The target is the large ribosomal subunit protein bL17 from Francisella tularensis subsp. holarctica.

Target sequence: MRHRKQGRKFGRTSSHRKAMFKNMSASLINHELIKTTLPKAKELRTIVEPLVTLAKREHKLRQELDTNSNEFKAQSVALRRQAFDFLRNKAAVTKLFEEFGARYAERAGGYTRILKCGYRFGDKAPMAFIELVDRPQVEEAADEE

Starting nanobody, numbered sequentially rather than by an antibody scheme: QVQLQESGGGLVQPGGSLRLSCAASGFTFSYYHMYWVRQAPEKGLEWVSTITYDGSIKYYKDSVKGRFTVSRDNAKNTLYLQMNSLKPEDAAQYYCARGSSKYRDVIYRGQGTQVTVSS

The two are predicted to dock like this:
Amino acid sequence: MRHRKQGRKFGRTSSHRKAMFKNMSASLINHELIKTTLPKAKELRTIVEPLVTLAKREHKLRQELDTNSNEFKAQSVALRRQAFDFLRNKAAVTKLFEEFGARYAERAGGYTRILKCGYRFGDKAPMAFIELVDRPQVEEAADEE
Amino acid sequence: QVQLQESGGGLVQPGGSLRLSCAASGFTFSYYHMYWVRQAPEKGLEWVSTITYDGSIKYYKDSVKGRFTVSRDNAKNTLYLQMNSLKPEDAAQYYCARGSSKYRDVIYRGQGTQVTVSS
């Protein structure tokens, strides 16, 4: 009988990992900077940047549709539900959609930055900060190209 | 021009306290997370503390937790580091740094302020 080895250990391990990344994602969105291990920062980037993309899609819909229309409301709810299904944190979802959609509207990607900050005592795990990038001037970014 | 000017260093006995200040100019201070780093003679740069742009979250190197407190006053464009229960291993040149634009390295820092702890 293998359910004890597979189900309990896998479910517990998967549940702990999911909860950790949900909490870290909400913290990054709310505070725009967190400290973690370098591998976790890299994993967190792959989670948070698609969430920013959802917010950017809603921002674009606000520009293309009447925000009082049923079409906009249905699509906005679907996007916010998609983010909430992972984040399970209303404050983080609100900030994601109300602030980051507009902030990153003209940026094609790369919404996070990872900064190395030494090694943790004991196991010497490489540590890093992950932050949401500051908003550059739109004219400056265009001029660089 | 981005400018950061540290002050408040000095000589203290072990167990003493100092409060460092960092005056910022040439950028919108409230948009940037800020860092404290230090360098002892013949050693590399060592991270000490970080505070988010709005002051809501603070991080500390393990060896200074409970002894150091980082804070900021965004209305005065000033970053602070309160250092209590100072130890000889805390002796270093202390720098504030802006930590948001370029990865791998801290981009802007001041000239630093010297902290010396002697018996």
């Amino acid at each position: 009988m293998r359910h004890r080895k597979q189900g309990r250990k896998f479910g517990r391990t998967s549940s702990h990992r999911k909860a950790m990344f949900k909490n870290m994602s909400a913290s990054l969105i709310n505070h725009e900077l967190i400290k973690t291990t370098l591998p976790k920062a890299k994993e967190l980037r792959t989670i948070v940047e698609p969430l920013v993309t959802l917010a950017k899609r809603e921002h674009k819909l606000r520009q293309e549709l009447d925000t009082n229309s049923n079409e906009f409301k249905a699509q906005s709810v679907a996007l916010r539900r998609q983010a909430f299904d992972f984040l399970r944190n209303k404050a983080a979802v609100t900030k994601l959609f109300e602030e980051f959609g507009a902030r990153y509207a003209e940026r094609a990607g790369g919404y996070t930055r990872i900064l190395k900050c030494g090694y943790r005592f004991g196991d010497k795990a490489p540590m890093a900060f992950i932050e949401l990038v500051d908003r550059p001037q739109v004219e400056e970014a265009a001029d660089e190209e | 021009q981005v400018q950061l000017q540290e002050s408040g260093g000095g000589l203290v006995q072990p167990g003493g306290s100092l409060r460092l200040s960092c005056a910022a100019s040439g950028f919108t201070f409230s948009y940037y997370h800020m860092y404290w780093v230090r360098q002892a003679p013949e050693k590399g740069l060592e991270w000490v503390s970080t505070i988010t742009y709005d002051g809501s979250i603070k991080y500390y190197k393990d060896s200074v937790k409970g002894r150091f407190t980082v804070s900021r006053d965004n209305a005065k464009n000033t970053l602070y580091l309160q250092m209590n229960s100072l130890k000889p291993e805390d002796a270093a040149q202390y720098y504030c740094a802006r930590g948001s634009s370029k990865y791998r390295d801290v981009i802007y820092r001041g000239q630093g302020t010297q902290v010396t702890v002697s018996s």

Every structure here is predicted, and every effect comes from comparing computed interfaces, not from measurement.

## Step 1: K102I

The starting nanobody is the first template. Its CDR3 residue K102, which only grazes target R113, becomes isoleucine. Predicted affinity is about the same, and the template stays. I102 rests against target L115, but the binder shifts and its H33 loses a hydrogen bond to the backbone of target E32, so gains and losses may cancel.

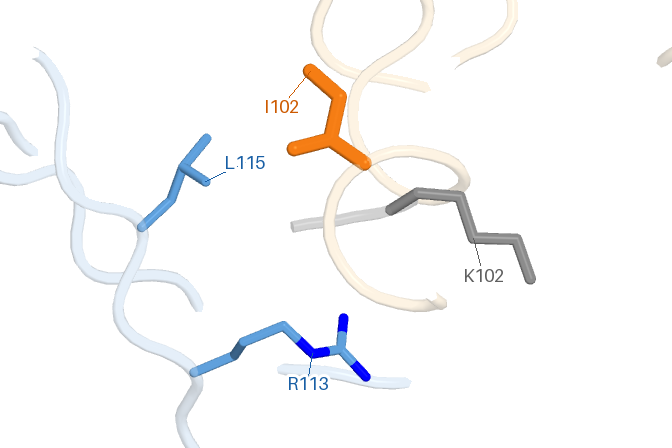
K102I near target R113 and L115, with the old side chain gray, the new one orange and target residues blue. In every panel, a dashed line is a polar contact in that particular model; the text counts only contacts that most of the models share.

## Step 2: Y32N

In CDR1, Y32 lies against target D134 and is replaced by asparagine. The mutation is expected to help, and it enters the template. In a shifted pose, N32 hydrogen-bonds to target Q137, and binder Y108 to the backbone of target D143. A small amide may suit the target's polar C-terminal tail better than a bulky ring does.

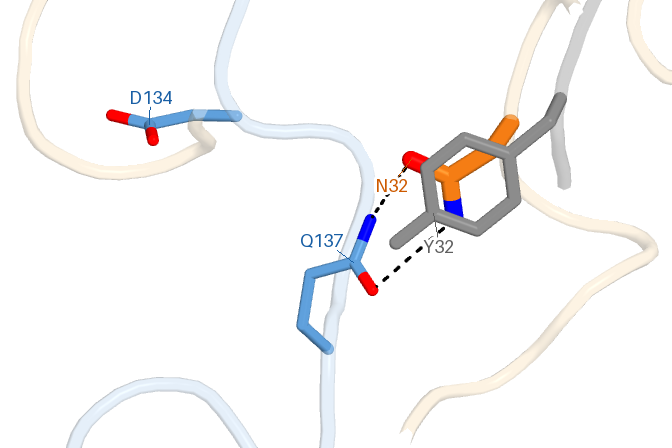
Y32N with target D134 and Q137.

## Step 3: R104Y

R104 in CDR3 forms a salt bridge with target E49, sits near the like charge of target R45, and hydrogen-bonds to target T112 and R113. Tyrosine here leaves predicted affinity essentially unchanged and is not kept. The pose moves, and Y104 meets target G110 while retaining the bond from its backbone to target R113. The salt bridge appears dispensable, perhaps because the nearby repulsion offsets it.

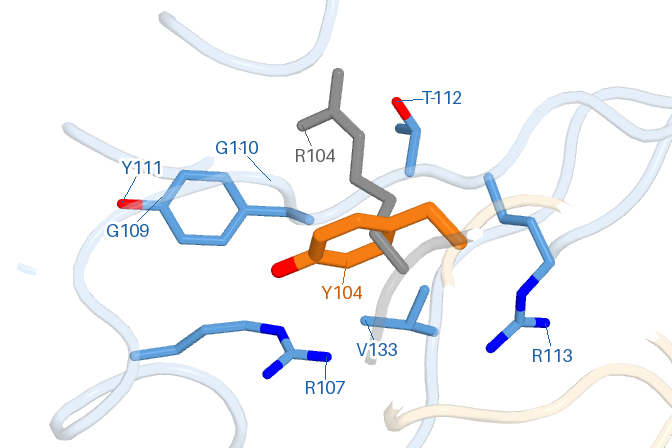
R104Y among target residues including G110, T112 and R113.

## Step 4: I57H

I57 in CDR2, which leans on target H31, becomes histidine. Predicted affinity decreases, so isoleucine stays. H57 still touches target H31, but binder T52 loses contact with target L33. A polar ring probably fits this edge of a hydrophobic patch less well than an aliphatic side chain.

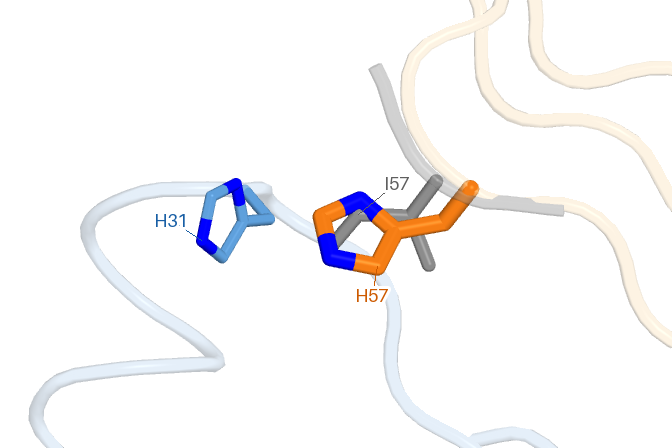
I57H beside target H31.

## Step 5: I57L

The same binder isoleucine, next to target H31, now becomes leucine. No real change in affinity is predicted, and the template keeps I57. Leucine preserves the contact, and binder T52 stays against target L33. Taken with the histidine result, this suggests that aliphatic character matters more here than exact branching.

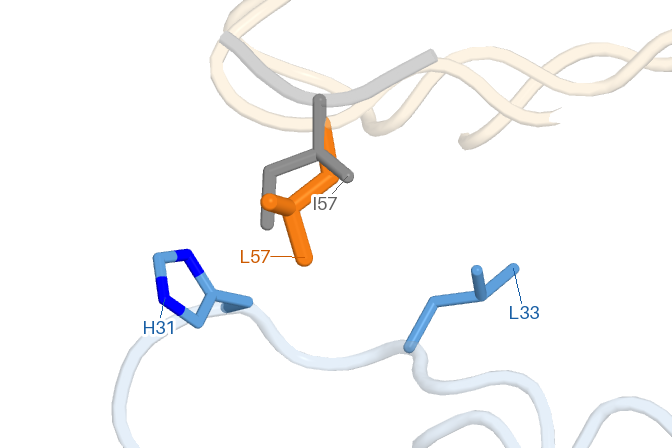
I57L with target H31 and L33.

## Step 6: Y35L

Y35 in CDR1 sits against L33, L115 and F129, hydrophobic residues on the target's strands. Exchanging it for leucine is expected to hurt badly, and the mutation is dropped. The binder can no longer be placed reliably on the target, so its new contacts are unknown. Hydrophobicity alone seems insufficient, and the position may need the reach, flat ring or hydroxyl of tyrosine.

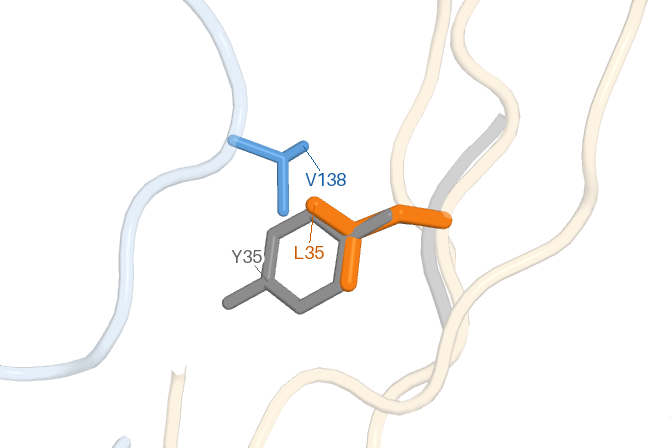
Y35L with target V138, the old binder laid onto the new pose.

## Step 7: Y31T

Threonine replaces Y31 in CDR1, which touches target P136 and hydrogen-bonds through its backbone to target R135. Predicted affinity holds steady, and the template is unchanged. T31 keeps that bond and adds one to the backbone of target P136. The ring appears to offer little that a small polar side chain cannot replace.

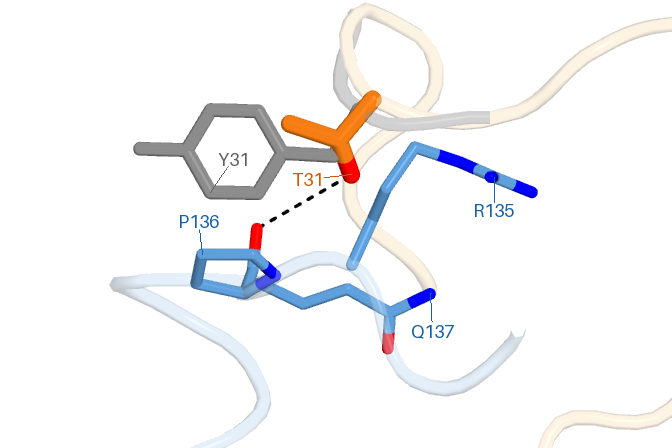
Y31T alongside target R135, P136 and Q137.

## Step 8: R104P

Binder R104, with its salt bridge to target E49 and hydrogen bonds to target T112 and R113, becomes proline. This is expected neither to help nor to hurt, so arginine remains. The pose shifts, and P104 retains only the backbone hydrogen bond to target R113. Proline has no amide hydrogen, but its carbonyl can still accept a bond, which may be enough here.

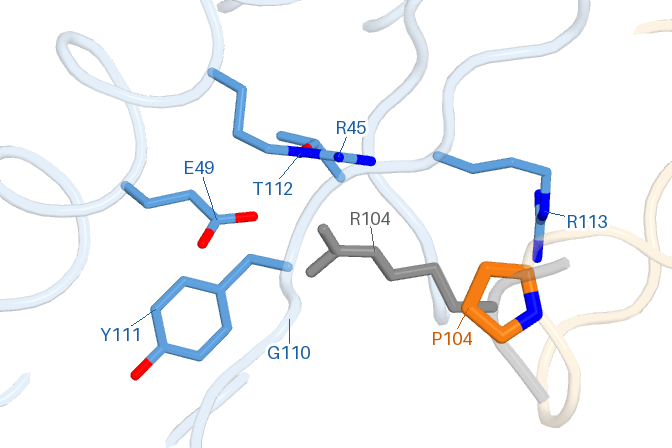
R104P among target residues including R45, E49 and R113.

## Step 9: R104Q

Next, glutamine replaces binder R104, removing the charge that pairs with target E49. Predicted affinity probably decreases, and the mutation is left out. In the altered pose, Q104 only brushes target R113, and binder T52 parts from target L33. Unlike tyrosine and proline, glutamine loses the backbone bond to target R113. That may explain the difference, though the contacts do not show why it happens.

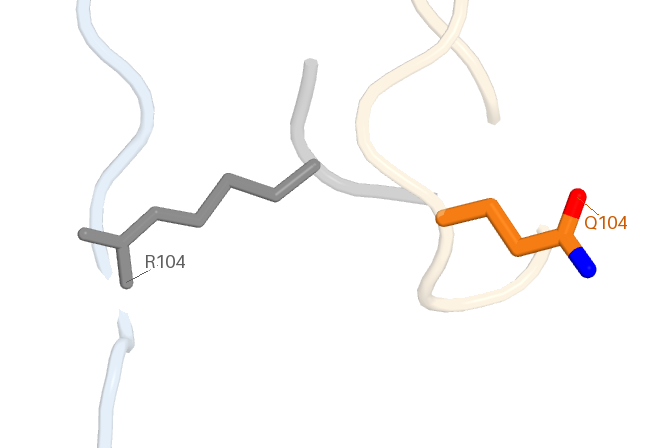
R104Q, with the old binder laid onto the new pose and no target residue close enough to draw.

## Step 10: F27H

F27 in CDR1 makes only glancing contact with target Q137 and E139. With histidine in its place, predicted affinity increases, and the template now carries F27H alongside Y32N. H27 has no consistent partner on the target, and binder Y108 loses its hold on target D143. The contacts do not explain this gain.

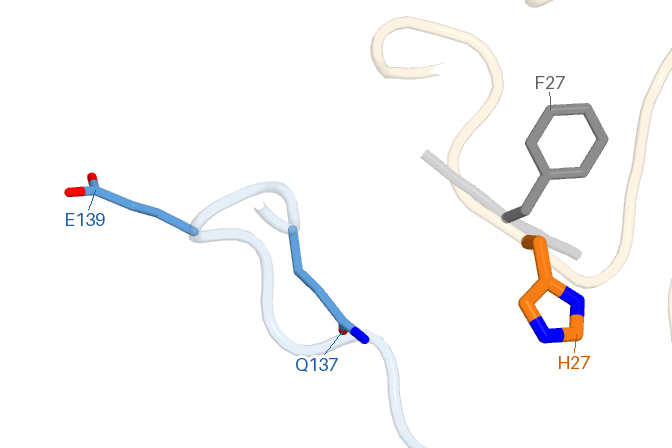
F27H with target Q137 and E139.

## Step 11: R104A

In this template, binder R104 lies along target G110, T112 and R113, still close to target R45. Trimming it to alanine makes little difference to predicted affinity and is not carried forward. A104 keeps the backbone bond to target R113, although binder Y35 loses a hydrogen bond to target E131. Again, the main chain at position 104 seems to matter more than the side chain.

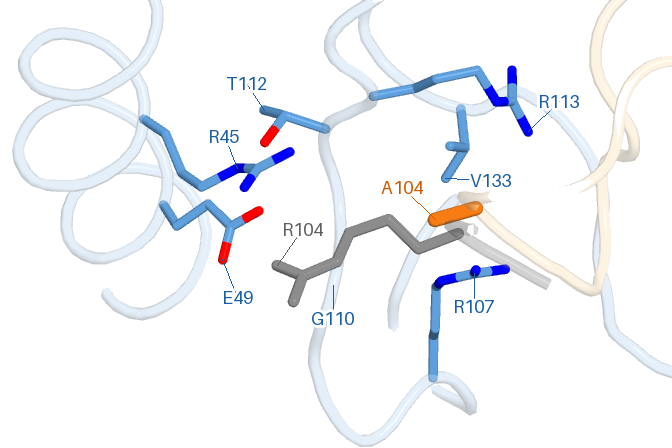
R104A among target residues including R45, G110, T112 and R113.

## Step 12: T28K

T28 in CDR1, which scarcely reaches target V138, becomes lysine. The predicted effect is neutral, and threonine stays. K28 touches target E140 and forms a salt bridge with target D143, while binder R98 pairs with target D134. Such ion pairs may be worth little on a tail that is probably mobile and exposed to water.

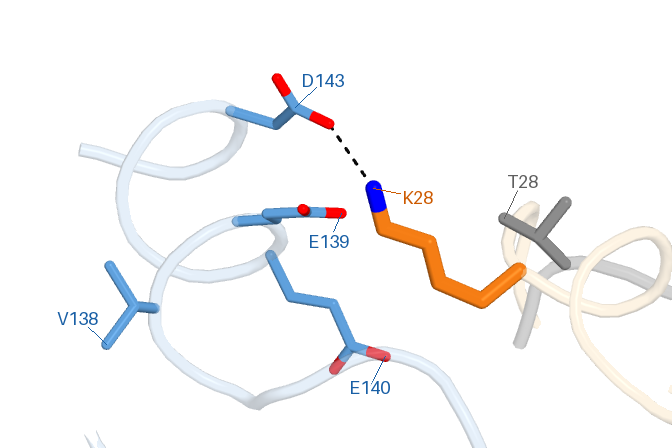
T28K with target V138, E139, E140 and D143.

## Step 13: T50M

T50 in CDR2 is tucked against target L33 and F129. When it becomes methionine, predicted affinity decreases sharply, so the template keeps threonine. M50 touches the same residues, but binder Y35 loses target F129 and binder W47 loses target K35. The longer side chain probably crowds its aromatic neighbours away from their partners.

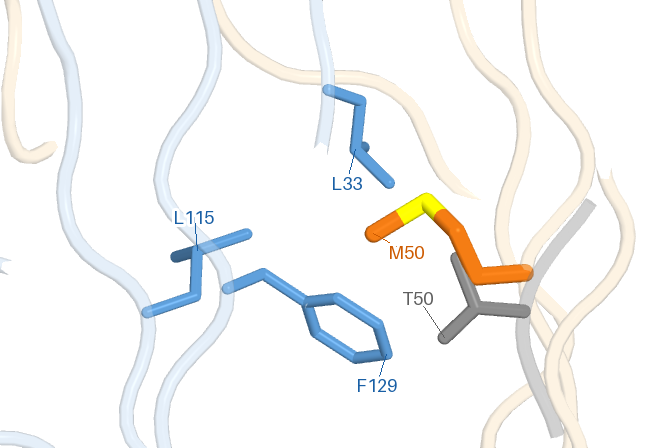
T50M with target L33, L115 and F129.

## Step 14: Y31R

Binder Y31, now lying along target R135, P136 and Q137, becomes arginine. This mutation is expected to help and joins Y32N and F27H in the template. R31 makes only faint contact with target D134, so direct contacts do not account for the gain. Since uncharged threonine made no difference in an earlier template, longer-range attraction to the acidic tail is one possible reason.

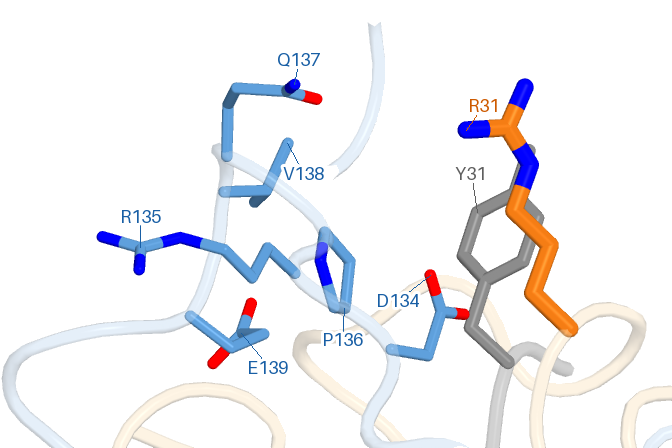
Y31R beside the target stretch from D134 to E139.

## Step 15: H27F

Binder H27 now touches target E139 and hydrogen-bonds to it through its own backbone. Returning it to phenylalanine leaves predicted affinity about level, and histidine is retained. F27 keeps the contact without the bond, while binder N32 gains a hydrogen bond to target D134. The earlier advantage of histidine may depend on the rest of the loop, which now includes R31.

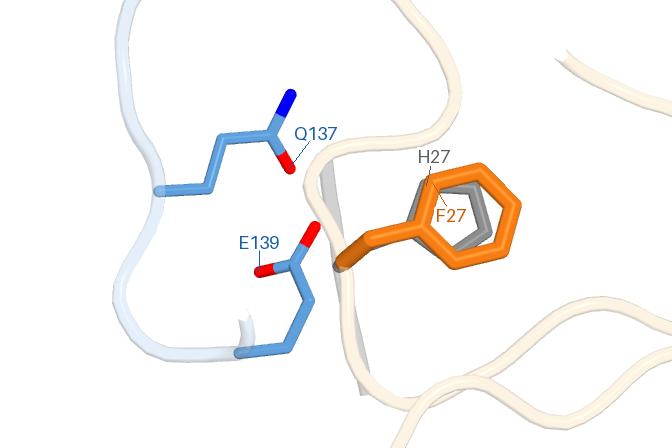
H27F with target Q137 and E139.

## Step 16: T52R

Arginine replaces T52 in CDR2, a neighbour of target L33. Affinity is predicted to stay much the same, and the template stands. R52 hydrogen-bonds to the backbone of target H31 but approaches the positive charge of target K95. The pose also shifts, taking binder Y35 and T50 off target L33. These costs plausibly cancel the new bond.

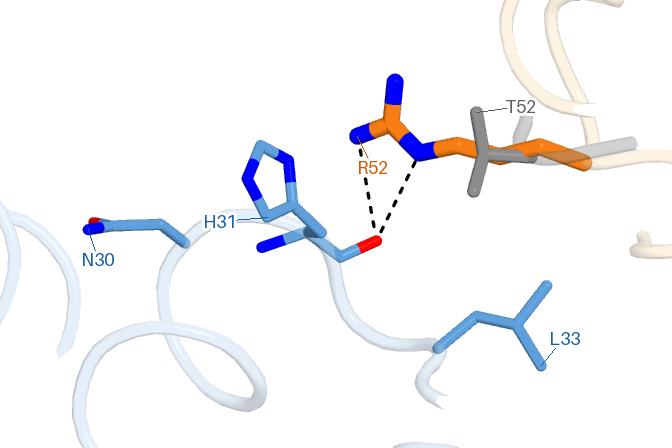
T52R with target N30, H31 and L33.

## Step 17: R98N

R98 in CDR3 has no lasting contact with the target and is changed to asparagine. Predicted affinity hardly moves, and the mutation is not adopted. N98 finds no regular partner either, although the pose shifts and binder Q1 and H27 form hydrogen bonds with target D143. This side chain seems to contribute little to the interface.

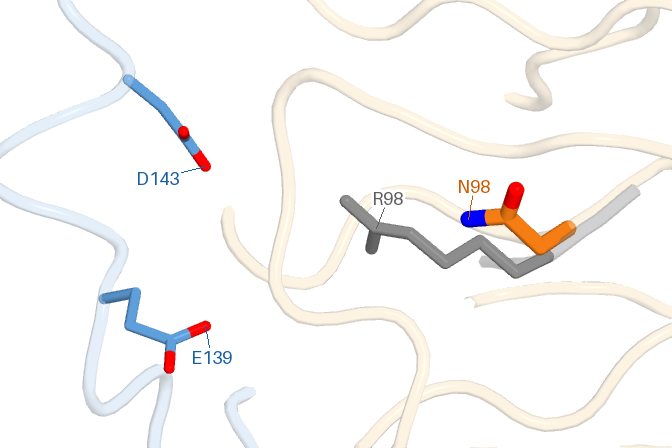
R98N with target E139 and D143.

## Step 18: S101Q

S101 in CDR3, resting against target R135 and P136, becomes glutamine. The mutation is expected to have little effect, so serine stays. In a shifted pose, Q101 makes a backbone-to-backbone hydrogen bond with target D134 and also bonds to target Q137. New polar contacts on the tail may simply replace equally good ones with water.

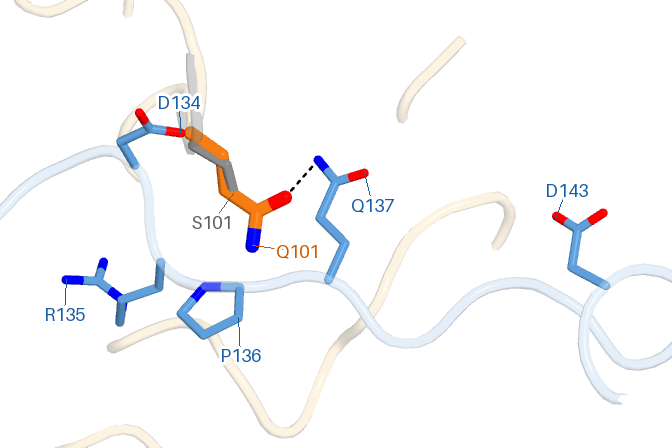
S101Q among target residues including D134, R135, P136 and Q137.

## Step 19: H33M

H33 in CDR1 hydrogen-bonds to the backbone of target E32 and nestles among target E32, L33 and E131. Methionine here is expected to hurt greatly and is rejected. M33 still touches both glutamates but loses the bond and the leucine contact. As the pose shifts, binder Y35 also leaves target L33 and F129. The histidine ring probably anchors this region with a directional bond that methionine cannot donate.

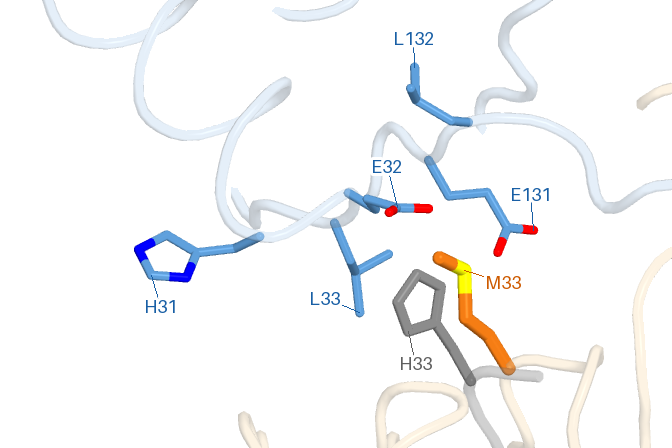
H33M among target residues including E32, L33 and E131.

## What the target wants

The best design carries Y32N, F27H and Y31R, all in CDR1. Its predicted affinity is far higher than that of the starting nanobody, and its interface is modelled with confidence.

Final sequence: QVQLQESGGGLVQPGGSLRLSCAASGHTFSRNHMYWVRQAPEKGLEWVSTITYDGSIKYYKDSVKGRFTVSRDNAKNTLYLQMNSLKPEDAAQYYCARGSSKYRDVIYRGQGTQVTVSS

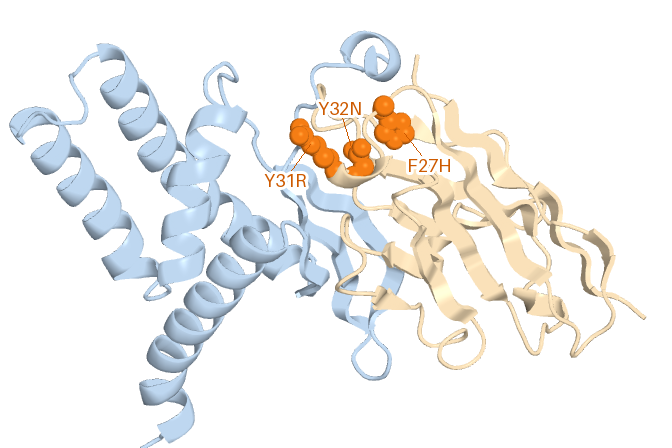
The whole final complex, with the target pale blue, the binder pale orange and the side chains that differ from the start as orange spheres.

The predictions favor an undisturbed core over target L33, L115 and F129. In the binder, that means a hydrogen-bonding histidine at 33, a tyrosine at 35 and a small side chain such as threonine at 50. Binder W47 and Y59 also cover this surface, though neither is mutated here. At its edge, binder position 57 does better with isoleucine or leucine than with histidine.

In CDR3, the predictions favor keeping the backbone bond from position 104 to target R113, which very different side chains allow. Near the target's acidic tail, they favor asparagine at binder position 32 and arginine at 31 over tyrosine, while the benefit of histidine at 27 appears to depend on context.

The changes to avoid are those predicted to disturb the core: extra length at binder position 50, or loss of the ring at 35 or the hydrogen bond at 33. Added salt bridges and hydrogen bonds to the tail are a poor guide on their own, since they often leave predicted affinity unchanged.